Interviewer: The target is a DUF971 domain-containing protein from the Bacteroidota/Chlorobiota group.

Target sequence: MHPLNFEQPSPELLAIRWQDETTSTISTTLLRQHCPCTNCRSNAHLIPTNGRSLLTQSMTTIRELVLIGSRQLQIIWEDGHQWGLYSWEMLRTLADQKLPGPEPNPPRRGG

Starting minibinder: GPLSLEEAWERFKRGAYNPGAFERALDEMTRAAHRRLPEFSEAEIRAVLAEAAVNLVGQGMLDEMTAEDVVQLVARILRNRR

Designer: All structures and outcomes here are computed, and none is measured by experiment.

Interviewer: In the first round, does E51P, in the binder's third helix, make it stick better?

Designer: No, predicted binding gets worse. Neither version settles reliably on the target, so contacts offer no explanation. Proline lacks the backbone NH that helices use for hydrogen bonding and may distort this one.

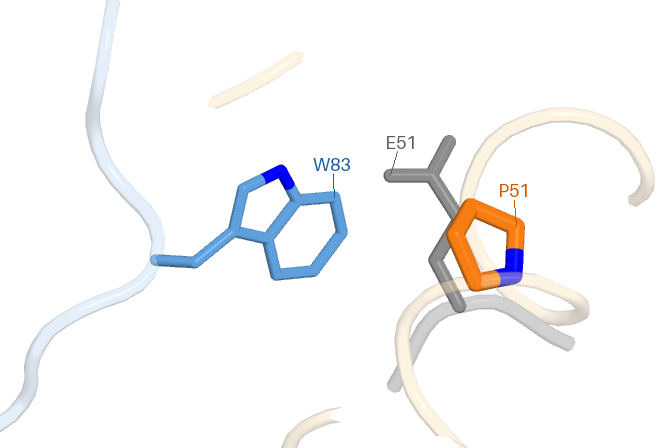
E51P near target W83, with the old side chain gray, the new one orange and target residues blue. Each close-up shows one of several predicted models, with close polar atoms joined by dashes; the text counts only contacts that most of the models share.

Interviewer: Is the interaction likely to be reinforced by N55F, in the same helix?

Designer: No, it is likely undermined. A small polar amide becomes a bulky aromatic ring, but the binder's placement is uncertain with either, so the cause is unclear.

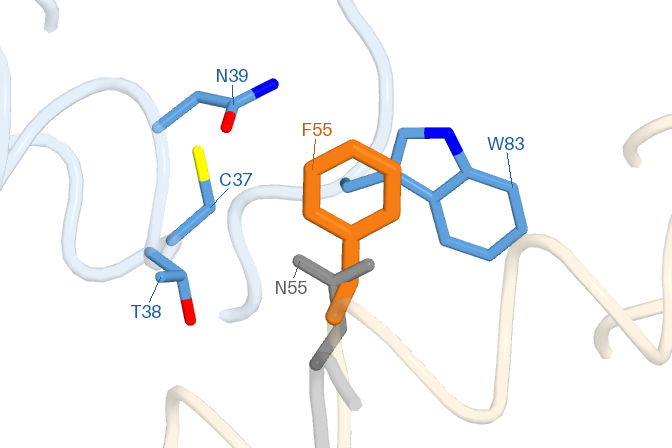
N55F with target C37, T38, N39 and W83.

Interviewer: Would L73G, in the fourth helix, hurt the binder's grip?

Designer: No, predicted binding holds about steady. Removing a hydrophobic side chain can be costly, but here there is no dependable interface before or after.

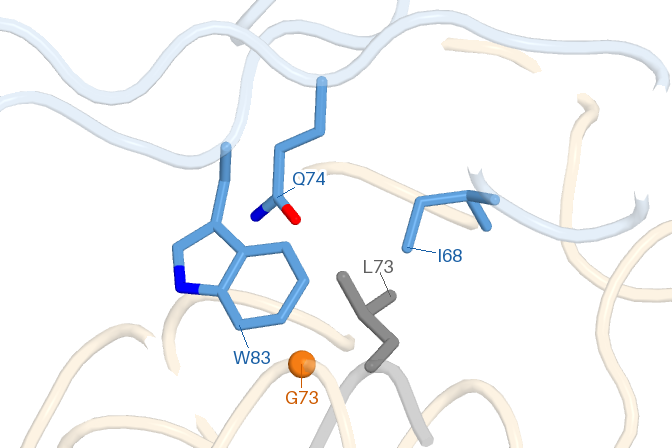
L73G with target I68, Q74 and W83.

Interviewer: Does a larger residue there, L73F, help?

Designer: No, modelled binding stays roughly where it is. Adding bulk does no more than removing it to settle the binder, and the starting design remains the running best.

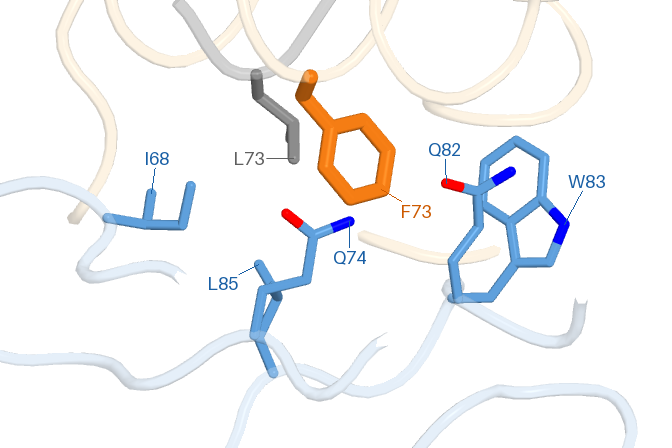
L73F with target I68, Q74, Q82, W83 and L85.

Interviewer: Is D69Y, also in the fourth helix, likely to strengthen the interaction?

Designer: No, it is predicted to weaken it. A short acidic side chain becomes a large aromatic one, with no trustworthy contacts to show why that hurts.

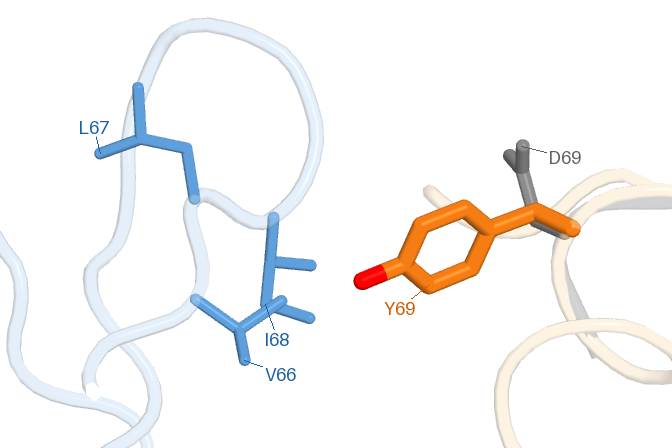
D69Y with target V66, L67 and I68, the old binder laid onto the new pose.

Interviewer: Would E51R loosen the grip?

Designer: No, it should hold steady, though the docking is still uncertain. Arginine reverses the charge but, like glutamate, suits a helix. That suggests proline's problem is its backbone rather than the loss of negative charge.

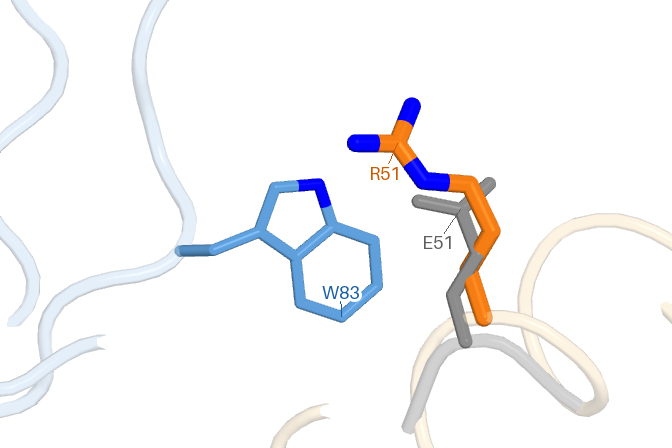
E51R beside target W83.

Interviewer: Does V48L, in the third helix, improve binding?

Designer: No, the prediction is worse. Leucine is still hydrophobic but longer than valine. Size may matter, although neither model is reliable enough to show how.

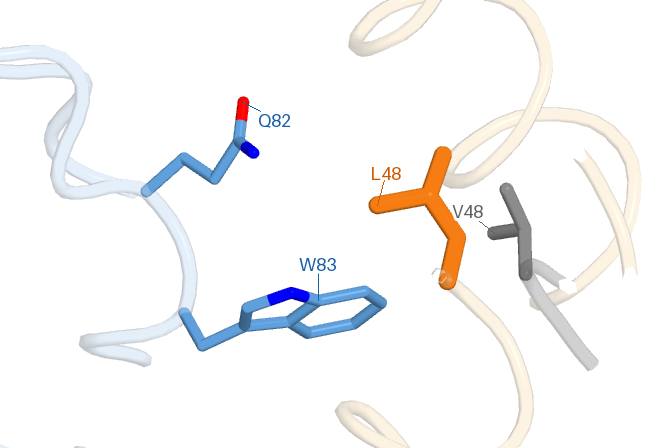
V48L with target Q82 and W83.

Interviewer: Is E64I, in the binder loop between the third and fourth helices, likely to reinforce the interaction?

Designer: No, it likely leaves it as is. Trading an acid for a branched hydrocarbon leaves the binder without a clear placement. No mutation has been kept so far.

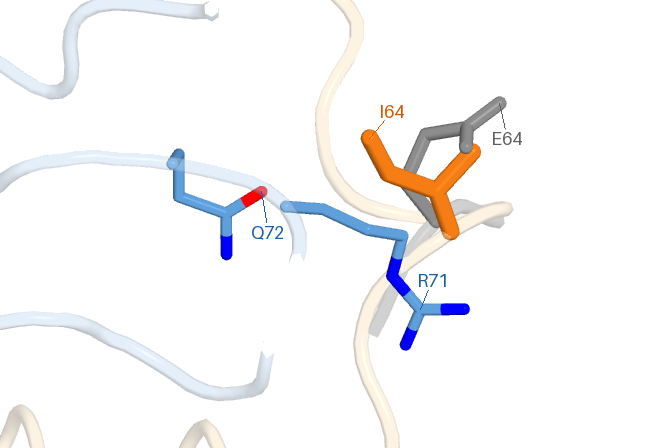
E64I with target R71 and Q72.

Interviewer: Would M61K, in that same loop, hurt the grip?

Designer: No, it is predicted to improve it greatly, and the binder now takes a well-defined position. K61 hydrogen-bonds to target Q72 and rests against both that residue and target L85. Lysine seems to suit this mixed surface, offering a hydrocarbon stem for packing and an amino tip for the glutamine. This becomes the running best.

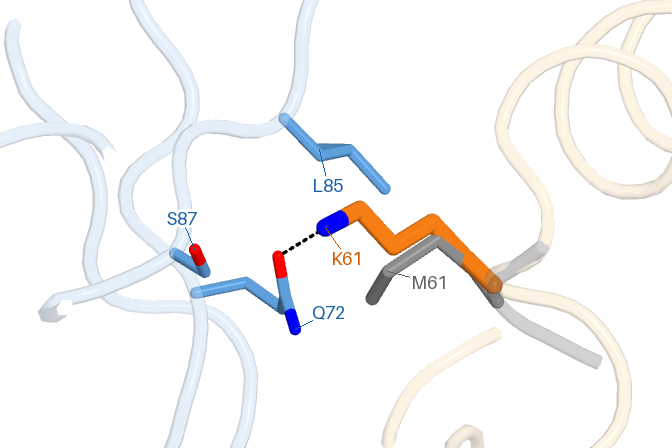
M61K with target Q72, L85 and S87.

Interviewer: Does adding F12Y, in the first helix, make it stick better?

Designer: Yes, computed binding improves, and the mutation joins M61K in the running best. Neither ring keeps in contact with the target, so the contacts don't explain the gain. The added hydroxyl may act through the binder's own fold.

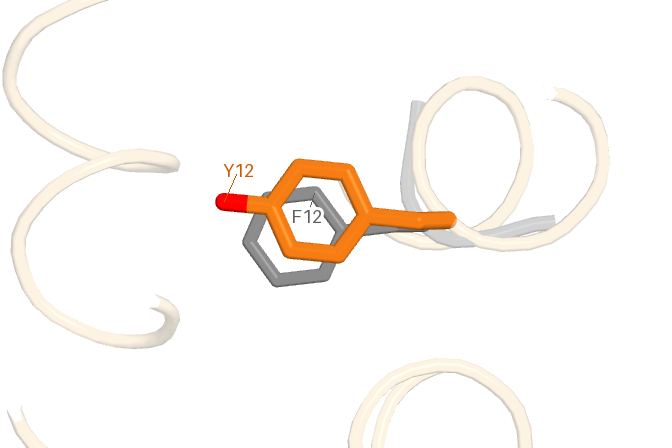
F12Y, with no target residue close enough to draw.

Interviewer: Is the interaction likely to be reinforced by reverting the loop with K61M?

Designer: No, it is likely undermined, and severely. Methionine still lies against target Q72 and L85, but the hydrogen bond is gone. Binder Q72 also loses its bond to the backbone of target L67 and its packing against target I68, and binder N80 lets go of target R63. A new salt bridge from binder E64 to target R71 does not compensate. I infer that lysine's polar tip helps seat the wider interface, so it stays.

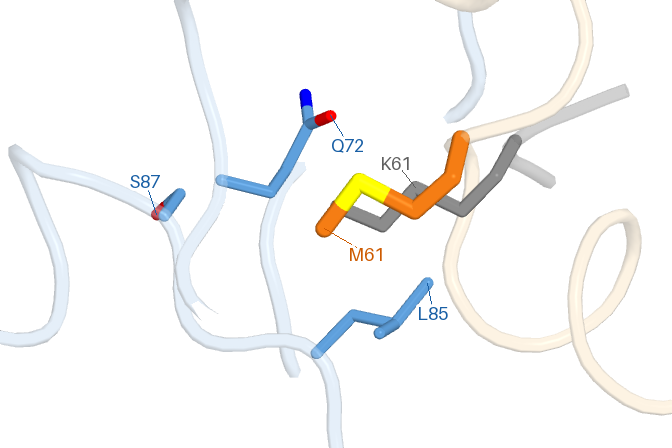
K61M with target Q72, L85 and S87.

Interviewer: Would V48Q weaken the grip?

Designer: Yes, predicted binding falls sharply. Valine sits against target W83, whereas glutamine only grazes it. Hydrogen bonds disappear from binder K61 to target Q72, binder Q72 to the target G69 backbone, and binder N80 to target R63. Binder D69 picks up that backbone and binder M65 meets target I68, which suggests a shifted fit. Since leucine also fares worse, compact valine seems the better match for this position beside the tryptophan.

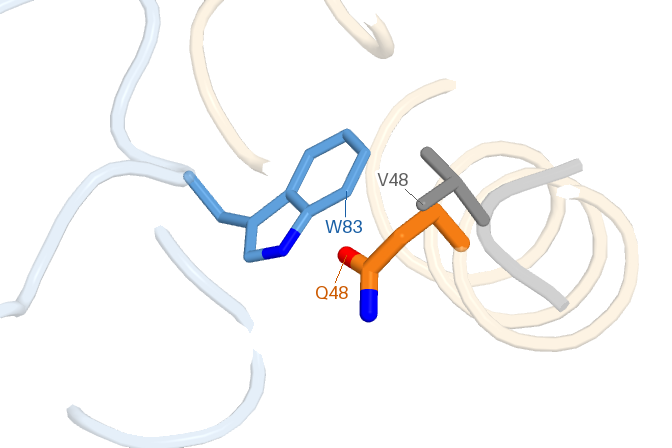
V48Q beside target W83.

Interviewer: Does R76S, in the fourth helix, make the binder stick better?

Designer: Yes, modelled binding improves. Arginine forms a salt bridge with target E64 and leans on target V66. Serine keeps the V66 contact and hydrogen-bonds to target Q74 instead. Meanwhile, binder R79 takes over the bridge to target E64, and the binder's own E64 pairs with target R71. The small hydroxyl apparently fits close to the target's strands while a neighbour handles the charge. The running best now carries M61K, F12Y and R76S.

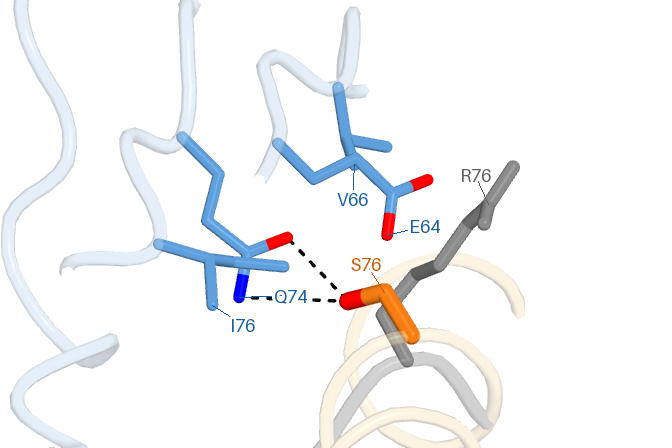
R76S with target E64, V66, Q74 and I76.

Interviewer: On this background, is L73F likely to reinforce the interaction?

Designer: No, it likely changes little. Both side chains nestle against target I68, Q74, W83 and L85. The backbones of binder N55 and I77 gain hydrogen bonds to target T38 and Q82, respectively, but binder V48 leaves target W83 and the bridge to target R71 is lost. These changes may offset each other, and leucine stays.

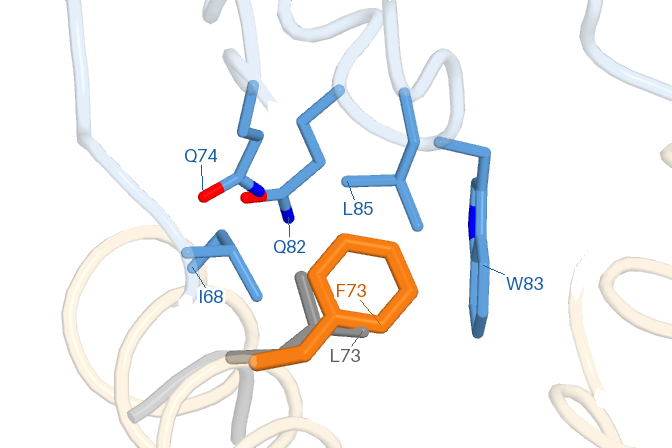
L73F with target I68, Q74, Q82, W83 and L85.

Interviewer: Would A75G, in the same helix, hurt the grip?

Designer: No, binding should hold steady. Neither residue makes lasting contact with the target, so the missing methyl group plausibly matters little. The running best is unchanged.

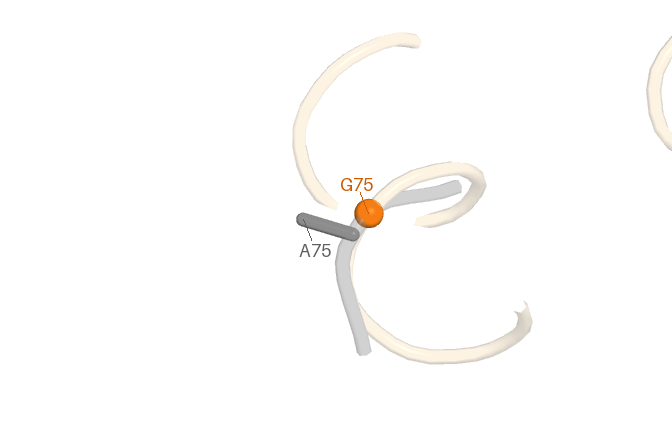
A75G, with no target residue near enough to show.

Interviewer: Does R81Q, near the end of that helix, improve binding?

Designer: No, the prediction stays about level. Arginine only brushes target Q82 and W83, and glutamine just Q82, so the charge seems dispensable. Hydrogen bonds appear from binder E51 to target W83 and from binder V54 and N55 to target T38, while the bridge to target R71 goes. The mutation is not kept.

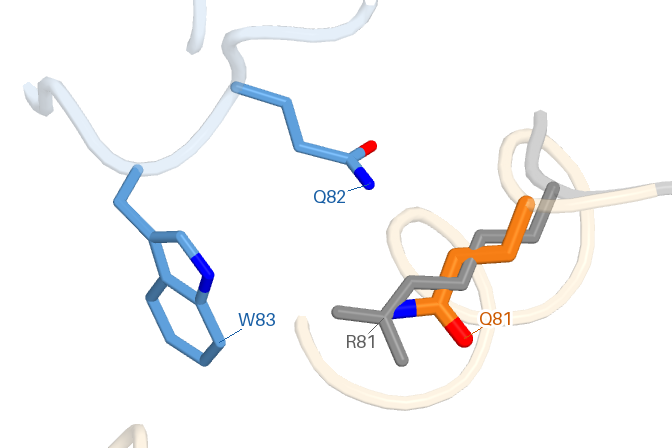
R81Q with target Q82 and W83.

Interviewer: Is M65F, in the binder's loop, likely to strengthen the interaction?

Designer: No, it is likely left as is. Methionine touches target L85, and the ring also reaches target I68 and Q72. However, binder E64 again loses its bridge to target R71, which may cancel the extra packing. Methionine stays.

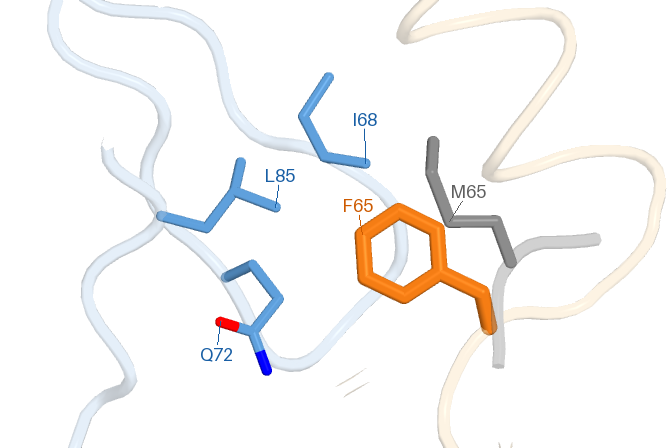
M65F with target I68, Q72 and L85.

Interviewer: Which design comes out best overall?

Designer: The one with F12Y, M61K and R76S. It is predicted to bind far better than the start, with a confidently modelled interface.

Its sequence is: GPLSLEEAWERYKRGAYNPGAFERALDEMTRAAHRRLPEFSEAEIRAVLAEAAVNLVGQGKLDEMTAEDVVQLVASILRNRR

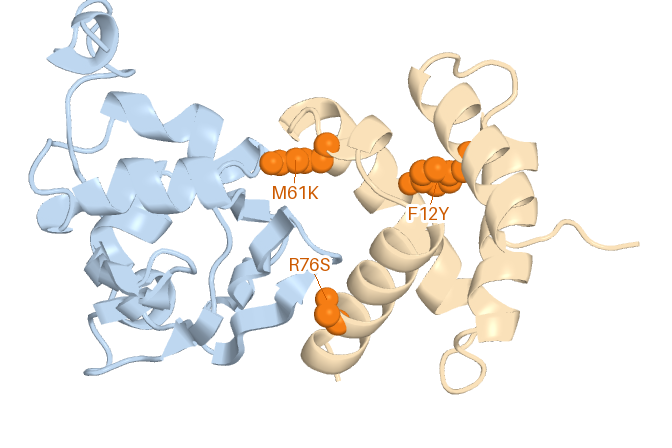
The whole final complex, with the target pale blue, the binder pale orange and side chains that differ from the start as orange spheres.

Interviewer: What does this target want from a binder?

Designer: The predictions favor a hydrophobic core with well-placed polar partners around it. Target W83 is covered by binder V48, E51, A52, N55, L73 and I77, and target L85 by binder K61, M65 and L73. Position 48 does best with compact valine, while 65 and 73 accept phenylalanine without benefit.

The clearest polar preference is lysine at binder 61, bonding to target Q72. Serine at binder 76 reaches target Q74, with binder R79 pairing with target E64 and binder E64 with target R71. Binder Q59 and Q72 grip the target's backbone, binder G58 and N80 bond to target R41 and R63, respectively, and tyrosine at binder 12 appears to help indirectly.

The predictions argue against methionine at binder 61 and leucine or glutamine at 48. Less certainly, because those models never settle on the target, they also disfavor proline at binder 51, phenylalanine at 55 and tyrosine at 69.